The target is an exosome subunit from Archaea, and the sequence shown may be one domain of a longer protein. The exosome is an RNA-processing complex.

Target sequence: MANQLEVTIELILHATEDTKKIFDPIFELFNIEEEEFIMEKTLGHYGNTILLARATLVKKRAGEFVKKLAASISKVQMNELIENIDMYFEDTLLFLRIGKNEIVRKEVSLQQDNAIKIKIKMPIYKRDQISRKYIELLTV

Every structure described here is predicted, and every binding outcome is computed from those predicted structures, not measured.

The site lies mostly on β-strands. It combines aliphatic residues (Ile12, Ile38, Ile50, Leu52) with acids (Glu10, Glu40) and a basic group (Arg54, Lys117, Lys119, Lys121). The loop residues His45 and Tyr46 lie toward one end.

The binder is a minibinder of 68 residues that meets this surface with two helices.

Starting binder: NLSPLEQQHIEYYIQLAQAVIRLGQKIAAKGGGKLTKEQYEDLMEMFDDYADVDEDEFEEALEEEANQ

Backbone model:
């Protein structure tokens, strides 16, 4: 299963956010280095730097990420995620959002705002299996 | 006829679009020269997310100008 898994991680950092404060916890929590992100800079309205960052993990690395992510989410949020899994996938892709403020504190929390976007992709050939496959992935 | 703030706001949208294009070029270069449809959709979603933040900054600038 993990050998066909793909994970995409995307985030936007604003000038007031110290990149070390987000990427150091990401490395500690998920063993993903800042250098694994493809990045581009732009300027915001007040001349502040904005960083666009994206990383893709495949196969074993993707499986390791999902395992660490699932182990770090609180039991309460994991139960809510599993009970409502249909709200988190679109077609065969699972979309999760984890809070940047919580990551700065070395915590993983499902959040809607100010979030790191996580997309999980695995081969699912039957639509009626989507929920079960992702629940199995998240509970291994 | 656009105000100076509106003109600046459009210029920031153009800069964002250019940054997303550059990011896409880097992704394509690592992946064999072309973006997949899924990668393109990821980039457009990232553009939308930043555009929402920029809109908030623009509204703040309008309030500051009105208070001067």
């Amino acid at each position: 299963m993990a050998n066909q898994l793909e994970v995409t991680i995307e985030l936007i950092l604003h000038a007031t956010e110290d990149t070390k404060k987000i990427f150091d916890p990401i490395f500690e929590l998920f063993n993903i280095e800042e250098e694994e992100f493809i990045m581009e800079k732009t300027l915001g309205h007040y001349g502040n730097t904005i960083l666009l960052a994206r990383a893709t993990l495949v196969k074993k690395r993707a499986g390791e990420f999902v395992k660490k992510l699932a182990a770090s989410i609180s039991k309460v949020q994991m139960n809510e995620l599993i009970e409502n899994i249909d709200m988190y996938f679109e077609d065969t892709l699972l979309f999760l959002r984890i809070g940047k403020n919580e990551i700065v504190r070395k915590e993983v929390s499902l959040q809607q705002d100010n979030a790191i976007k996580i997309k999980i992709k695995m081969p699912i050939y039957k639509r009626d299996q989507i929920s079960r496959k992702y629940i199995e992935l998240l509970t291994v | 006829n656009l105000s100076p703030l509106e003109q600046q706001h459009i210029e920031y949208y153009i800069q964002l679009a250019q940054a997303v294009i550059r990011l896409g070029q880097k992704i394509a270069a690592k992946g064999g020269g072309k973006l997949t449809k899924e990668q393109y959709e990821d980039l457009m979603e990232m553009f939308d997310d930043y555009a929402d933040v920029d809109e908030d900054e623009f509204e703040e600038a309008l309030e500051e100008e009105a208070n001067q």

In the starting model, helix 1 of the binder places Arg22 and Lys26 in salt bridges with target Glu40, while Leu23 lies against target Ile38, Met39 and Glu40. On helix 2, the binder acids Glu38, Asp42, Glu45 and Asp49 face the basic group, and Met46 and Tyr50 cover aliphatic residues. Each variant below is compared with the incumbent, the best design so far.

### Variant 1: p.Glu38Trp

Applied to the incumbent, p.Glu38Trp is predicted to disfavor binding. Position 38 is on helix 2 of the binder, where Glu38 forms salt bridges with target Lys119 and Lys121. The modelled Trp38 settles in no dependable position. The likely reason is charge: tryptophan cannot replace the acid's attraction to two lysines. The starting design remains the incumbent.

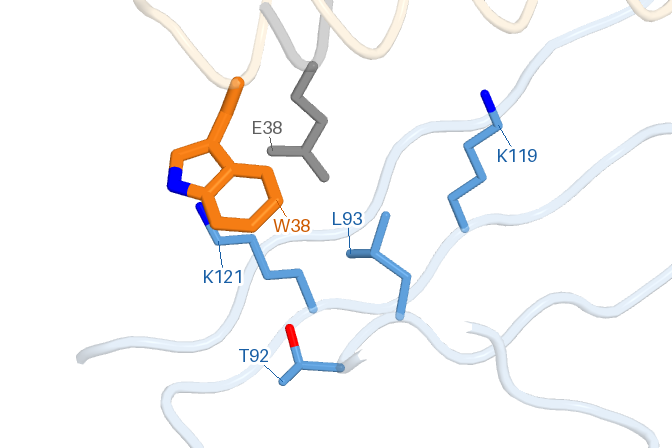
Close-up of p.Glu38Trp, with the old side chain in gray, the new one in orange, and target Thr92, Leu93, Lys119 and Lys121 in blue. Throughout, dashed lines are the polar contacts of just the one model drawn; the discussion ignores those that don't recur across predictions.

### Variant 2: p.Asp54Leu + p.Phe58Tyr

As for p.Asp54Leu + p.Phe58Tyr, the binder ends up binding better, by prediction. Both positions are on helix 2, near target His45. Asp54 only grazes His45, whereas Leu54 makes light contact with target Leu43, Gly44 and His45. Tyr58 stays against His45, as Phe58 did. Elsewhere, binder His9 gains a hydrogen bond to His45 and binder Glu60 gains one to target Tyr46, while Ala19 loses its contact with target Thr42. Leucine may suit the edge of Leu43 better than a charged side chain, but the swaps arrive together and neither can be credited alone. Both are carried forward.

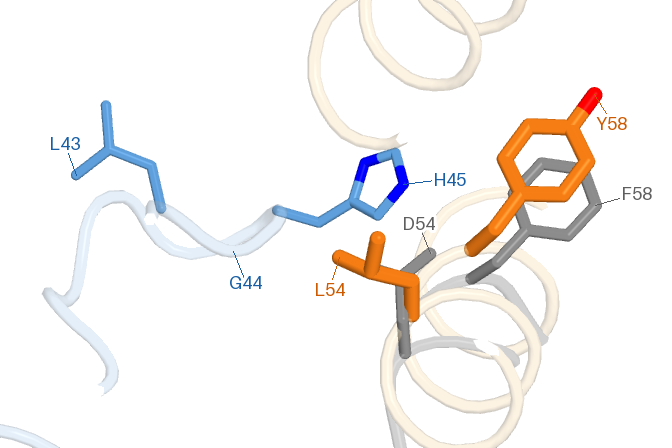
Close-up of p.Asp54Leu + p.Phe58Tyr, with target Leu43, Gly44 and His45.

### Variant 3: p.Ile27His

In our computational screen, p.Ile27His is predicted to weaken binding. Ile27, on helix 1 of the binder, rests against target Arg54. The model gives His27 no reliable placement, so that contact is no longer assured. Histidine is polar and can carry a positive charge, which probably makes it a poorer neighbor for an arginine than isoleucine is. The incumbent keeps Ile27.

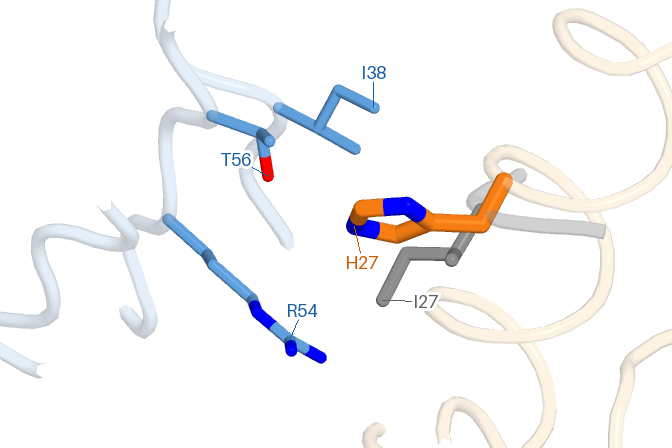
Close-up of p.Ile27His, with target Ile38, Arg54 and Thr56.

### Variant 4: p.Lys30Gln

Applied to the incumbent, p.Lys30Gln is predicted to favor binding. Position 30 is near the end of helix 1, where Lys30 lies along target Ile38. Gln30 touches Ile38 only lightly, and binder Glu38 also loses its packing against target Lys121. The contacts therefore do not account for the gain. One possibility is that an uncharged side chain sits more comfortably beside an aliphatic residue. Gln30 joins the incumbent.

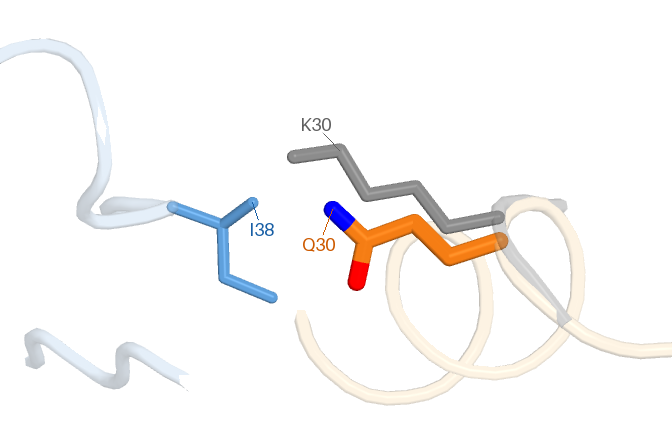
Close-up of p.Lys30Gln, with target Ile38.

### Variant 5: p.Glu64Met

As for p.Glu64Met, the binder is predicted to end up binding about as well as before. Glu64 is toward the end of helix 2 and has only a marginal contact with target Tyr46. Met64 has no lasting contact with the target, although binder Glu38 regains its packing against Lys121. With so little at stake at position 64, a small effect is unsurprising. The incumbent keeps Glu64.

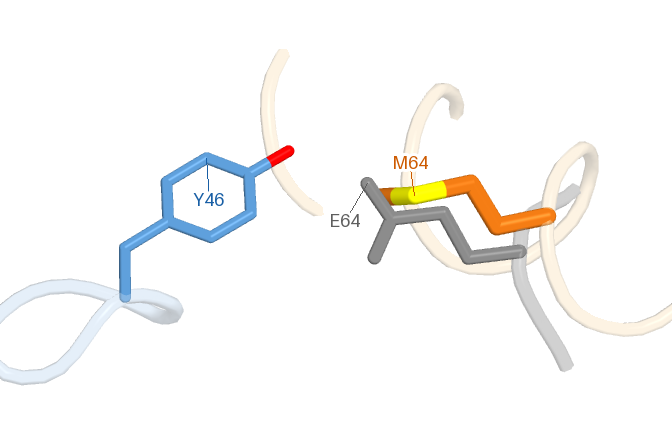
Close-up of p.Glu64Met, with target Tyr46.

### Variant 6: p.Ala19Glu

In our computational screen, p.Ala19Glu is predicted to weaken binding greatly. Ala19 is on helix 1 of the binder, in light contact with target Glu40, Lys41, Thr42 and Leu52. The modelled Glu19 finds no dependable position there. The swap adds both bulk and negative charge close to target Glu40, and either could plausibly be costly. The incumbent keeps Ala19.

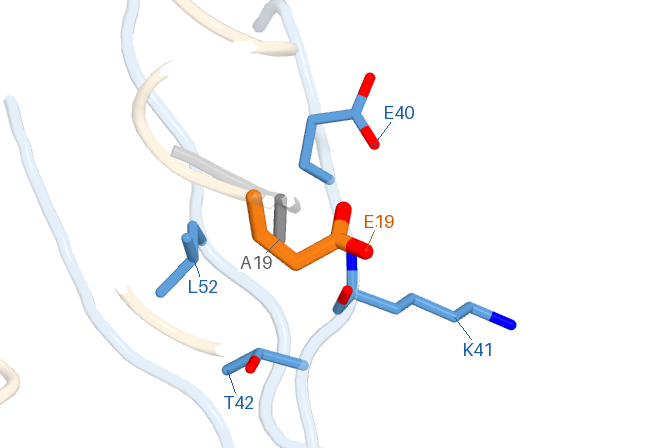
Close-up of p.Ala19Glu, with target Glu40, Lys41, Thr42 and Leu52.

### Variant 7: p.Gln15Asn

Applied to the incumbent, p.Gln15Asn is predicted to disfavor binding. Gln15, on helix 1, lightly touches target Thr42 and Leu43. Asn15 keeps only the touch on Thr42, which fits its shorter side chain. Farther away, binder Glu57 loses its packing against target Tyr46, and Glu60 loses its hydrogen bond to the same residue. The shorter reach may contribute to the loss. The incumbent keeps Gln15.

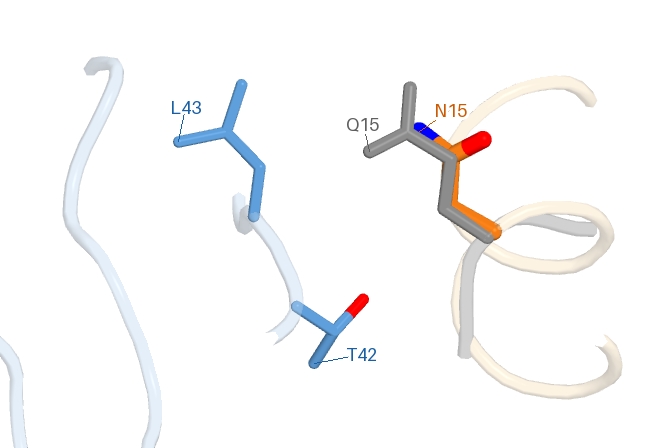
Close-up of p.Gln15Asn, with target Thr42 and Leu43.

### Variant 8: p.Ala61Tyr

As for p.Ala61Tyr, the prediction has the binder ending up about as strong as before. Ala61, on helix 2, just reaches target Tyr46, while the larger Tyr61 lies firmly against it. Binder Glu38, meanwhile, loses its packing against target Lys119. The added aromatic contact brings no net predicted benefit, perhaps because the change elsewhere offsets it. The incumbent keeps Ala61.

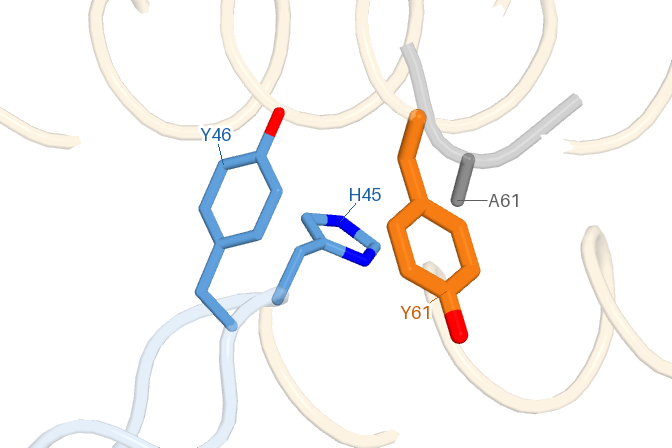
Close-up of p.Ala61Tyr, with target His45 and Tyr46.

### Variant 9: p.Met46Trp

In our computational screen, p.Met46Trp is predicted to weaken binding greatly. Met46 is on helix 2 of the binder, against target Glu10 and Leu52, and Trp46 meets the same two residues. Elsewhere the changes are mixed: binder Gln15 and Asp49 gain packing, Leu23 loses its contact with target Met39, and Glu38 shifts from Lys119 to Lys121. These contacts do not explain so large a drop. A bulky, rigid ring may simply fit less well than flexible methionine. The incumbent keeps Met46.

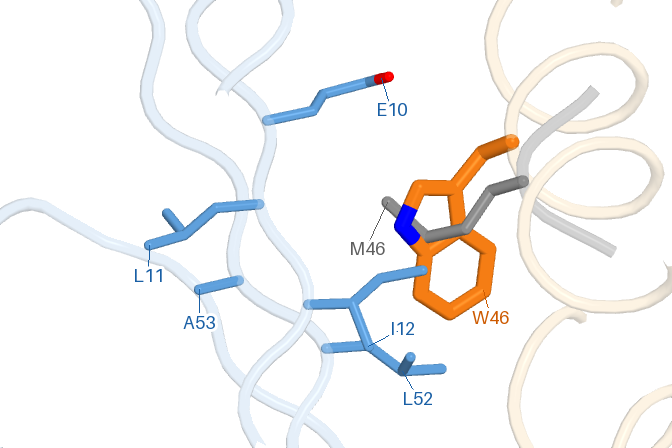
Close-up of p.Met46Trp, with target Glu10, Leu11, Ile12, Leu52 and Ala53.

### Variant 10: p.Ala19Asp

Applied to the incumbent, p.Ala19Asp is predicted to disfavor binding strongly. This is the helix 1 position already tried with glutamate, where alanine lightly touches target Glu40, Lys41, Thr42 and Leu52. The shorter acid also lacks a dependable modelled position. Negative charge near Glu40 remains a plausible problem, and the shorter side chain does not avoid it. Ala19 stays.

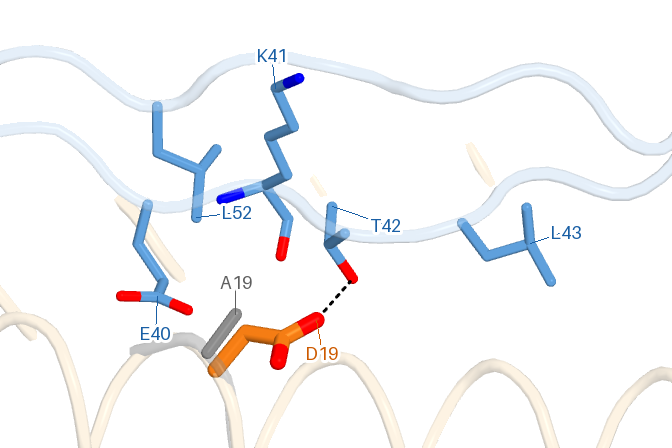
Close-up of p.Ala19Asp, with target Glu40, Lys41, Thr42, Leu43 and Leu52.

### Variant 11: p.Glu60Val

As for p.Glu60Val, the binder is predicted to end up binding about as well as before. Glu60, on helix 2, makes a hydrogen bond to target Tyr46. Valine cannot make that bond with its side chain, and Val60 only brushes the tyrosine. The hydrogen bond therefore appears to add little in this model. The incumbent keeps Glu60.

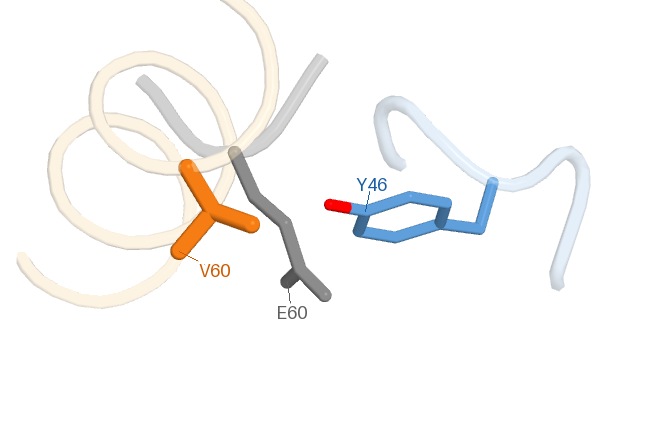
Close-up of p.Glu60Val, with target Tyr46.

### Variant 12: p.Leu23Phe + p.Gln30Glu

In our computational screen, p.Leu23Phe + p.Gln30Glu is predicted to weaken binding. Both positions are on helix 1. Leu23 covers target Ile38, Met39 and Glu40; Phe23 keeps all three and spreads onto Leu52, Ala53 and Arg54. Glu30 lies more fully against Ile38 than Gln30 does. Contact thus increases at both positions while the prediction worsens. A charged Glu30 beside Ile38 may be unfavorable, but the pair cannot be separated. The incumbent keeps Leu23 and Gln30.

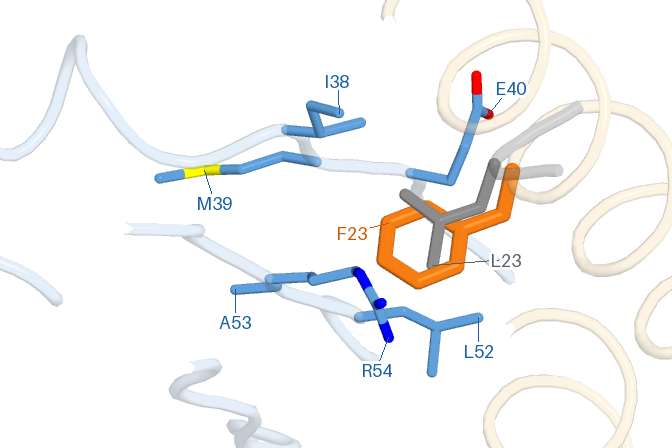
Close-up of p.Leu23Phe from this paired variant, with target Ile38, Met39, Glu40, Leu52, Ala53 and Arg54.

### Variant 13: p.Tyr50Gln

Applied to the incumbent, p.Tyr50Gln is predicted to favor binding. Tyr50, on helix 2 of the binder, lies against target Ile12, Thr42 and Ile50. Gln50 gives up Thr42, keeps both isoleucines, and gains a hydrogen bond to target His14. That polar contact, made without losing the aliphatic ones, is a plausible source of the improvement. Gln50 joins the incumbent.

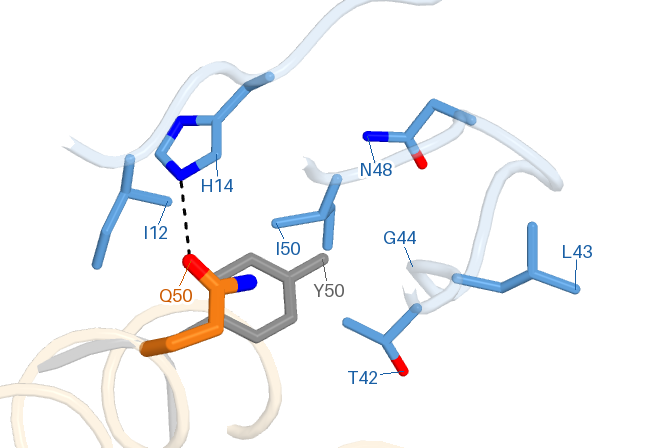
Close-up of p.Tyr50Gln, with target Ile12, His14, Thr42, Leu43, Gly44, Asn48 and Ile50.

### Variant 14: p.Gln39Glu

As for p.Gln39Glu, the binder ends up with about the same predicted binding as before. Position 39 is on helix 2, where both glutamine and glutamate make only slight contact with target Arg54. Opposite charges should attract, but the model shows no salt bridge here, which may be why the added charge has little effect. The incumbent keeps Gln39.

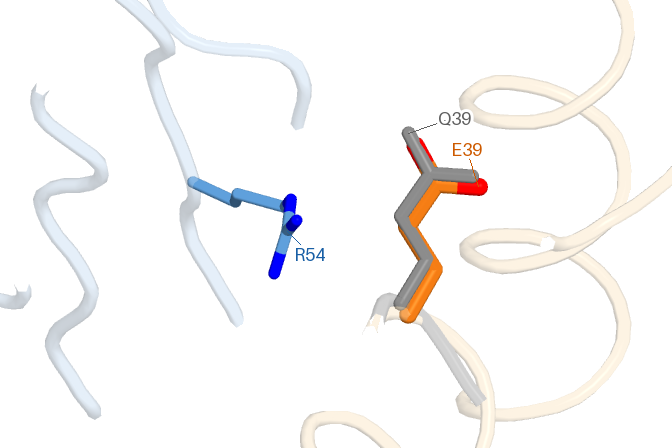
Close-up of p.Gln39Glu, with target Arg54.

### Variant 15: p.Arg22Trp

In our computational screen, p.Arg22Trp is predicted to weaken binding. Arg22, on helix 1 of the binder, packs against target Glu40, forms a salt bridge with it, and hydrogen-bonds to the backbone of target Lys41. Trp22 retains only the packing against Glu40. Losing the positive charge opposite an acid is the likely cost. The incumbent keeps Arg22.

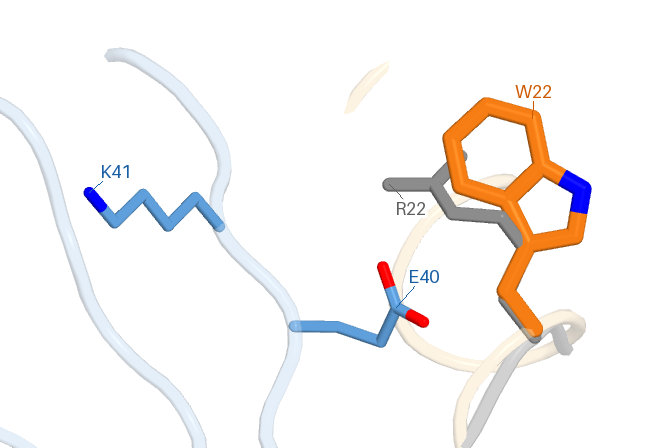
Close-up of p.Arg22Trp, with target Glu40 and Lys41.

### Variant 16: p.Gln8Arg

Applied to the incumbent, p.Gln8Arg is predicted to be binding-neutral. Position 8 is early in helix 1, and either side chain makes only a faint contact with target His45. The new positive charge finds no acidic partner in the model, consistent with the flat result. The incumbent keeps Gln8.

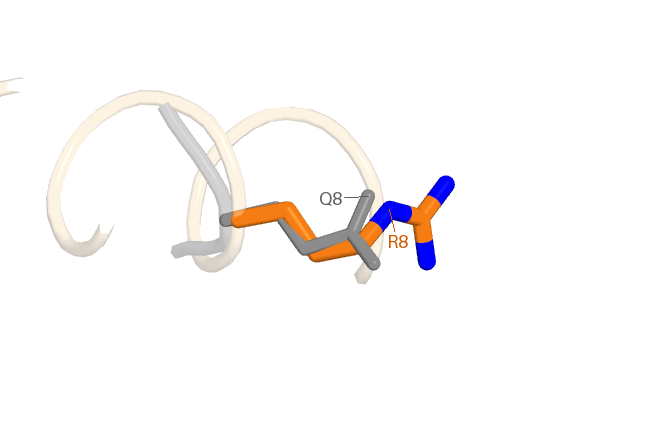
Close-up of p.Gln8Arg, where no target residue is close enough to be drawn.

### Variant 17: p.Ala19Asn

As for p.Ala19Asn, the binder ends up binding far worse, by prediction. Unlike the two acids tried here, Asn19 has a clear modelled position: it packs against target Thr42 and hydrogen-bonds to both Thr42 and the backbone of Lys41. In exchange, binder Arg22 loses its hydrogen bond to the Lys41 backbone, and Met46 loses its contact with target Ile12. Asparagine is uncharged, so charge alone cannot explain the losses at position 19; added size or polarity may matter too. Ala19 stays.

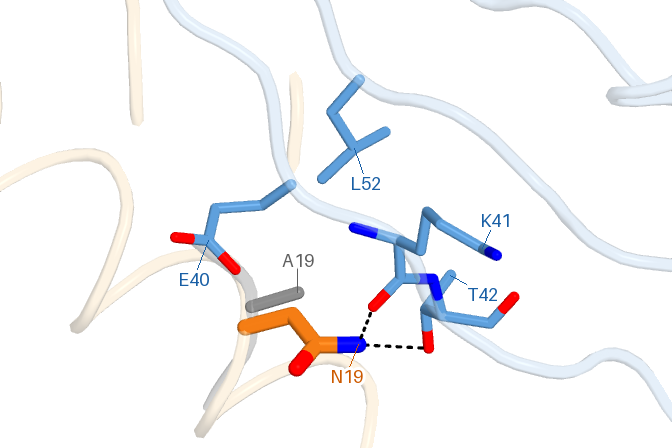
Close-up of p.Ala19Asn, with target Glu40, Lys41, Thr42 and Leu52.

### Variant 18: p.Tyr58Phe

In our computational screen, p.Tyr58Phe is predicted to leave binding unchanged. This swap restores the starting residue at position 58 on helix 2. Both rings lie against target His45, so the tyrosine hydroxyl seems to matter little here. That hints that Leu54 drives the earlier paired gain, although the rest of the binder has changed since then. The incumbent keeps Tyr58.

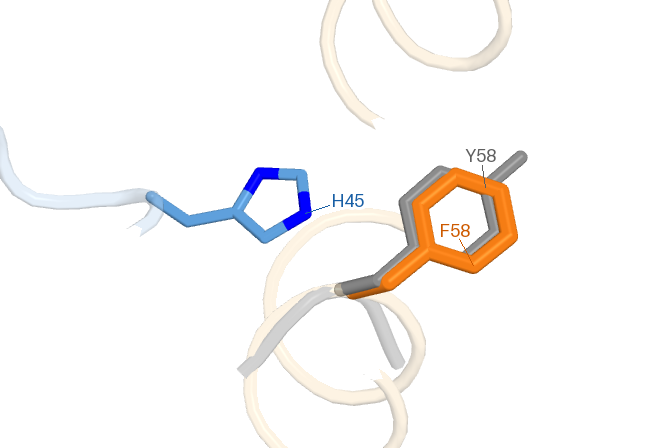
Close-up of p.Tyr58Phe, with target His45.

### The best design

The overall best is the incumbent carrying p.Asp54Leu + p.Phe58Tyr + p.Lys30Gln + p.Tyr50Gln. It is predicted to bind far better than the starting design.

Final binder: NLSPLEQQHIEYYIQLAQAVIRLGQKIAAQGGGKLTKEQYEDLMEMFDDQADVLEDEYEEALEEEANQ

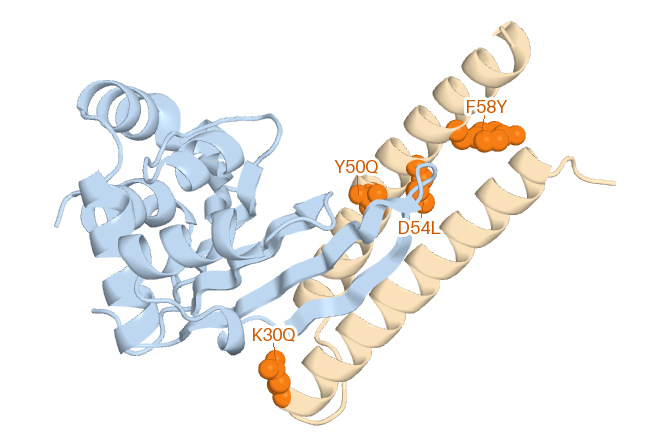
The whole final complex, with the target in pale blue, the binder in pale orange, and the side chains that differ from the start shown as orange spheres.

### What this target wants from a binder

The predictions favor matching charge where the target is charged. On helix 1, Arg22 should stay basic to pair with target Glu40, and Lys26 makes a similar salt bridge, though it is never varied. On helix 2, Glu38 should stay acidic opposite Lys119 and Lys121. Asp42, Glu45 and Asp49 also face basic residues, but they too are untested.

Between these charges, the predictions favor side chains of the right size. Position 19 calls for alanine: glutamate, aspartate and asparagine are all predicted to be far worse, even when asparagine gains hydrogen bonds. Methionine is preferred to tryptophan at position 46, isoleucine to histidine at 27, and glutamine to the shorter asparagine at 15. Glutamine suits position 50, where it can meet both isoleucines and His14.

Two lessons are less certain. Glutamine is favored over lysine at position 30, but glutamate was tried there only alongside Phe23. Leu54 probably helps near His45, though it arrived with Tyr58.

Around His45 and Tyr46, positions 8, 58, 60, 61 and 64 tolerate the single swaps tried, as does position 39 near Arg54. They offer room for change but little predicted gain. Above all, more contact is not a reliable goal: the predictions penalize bulk or polarity in the wrong place even when the number of contacts rises.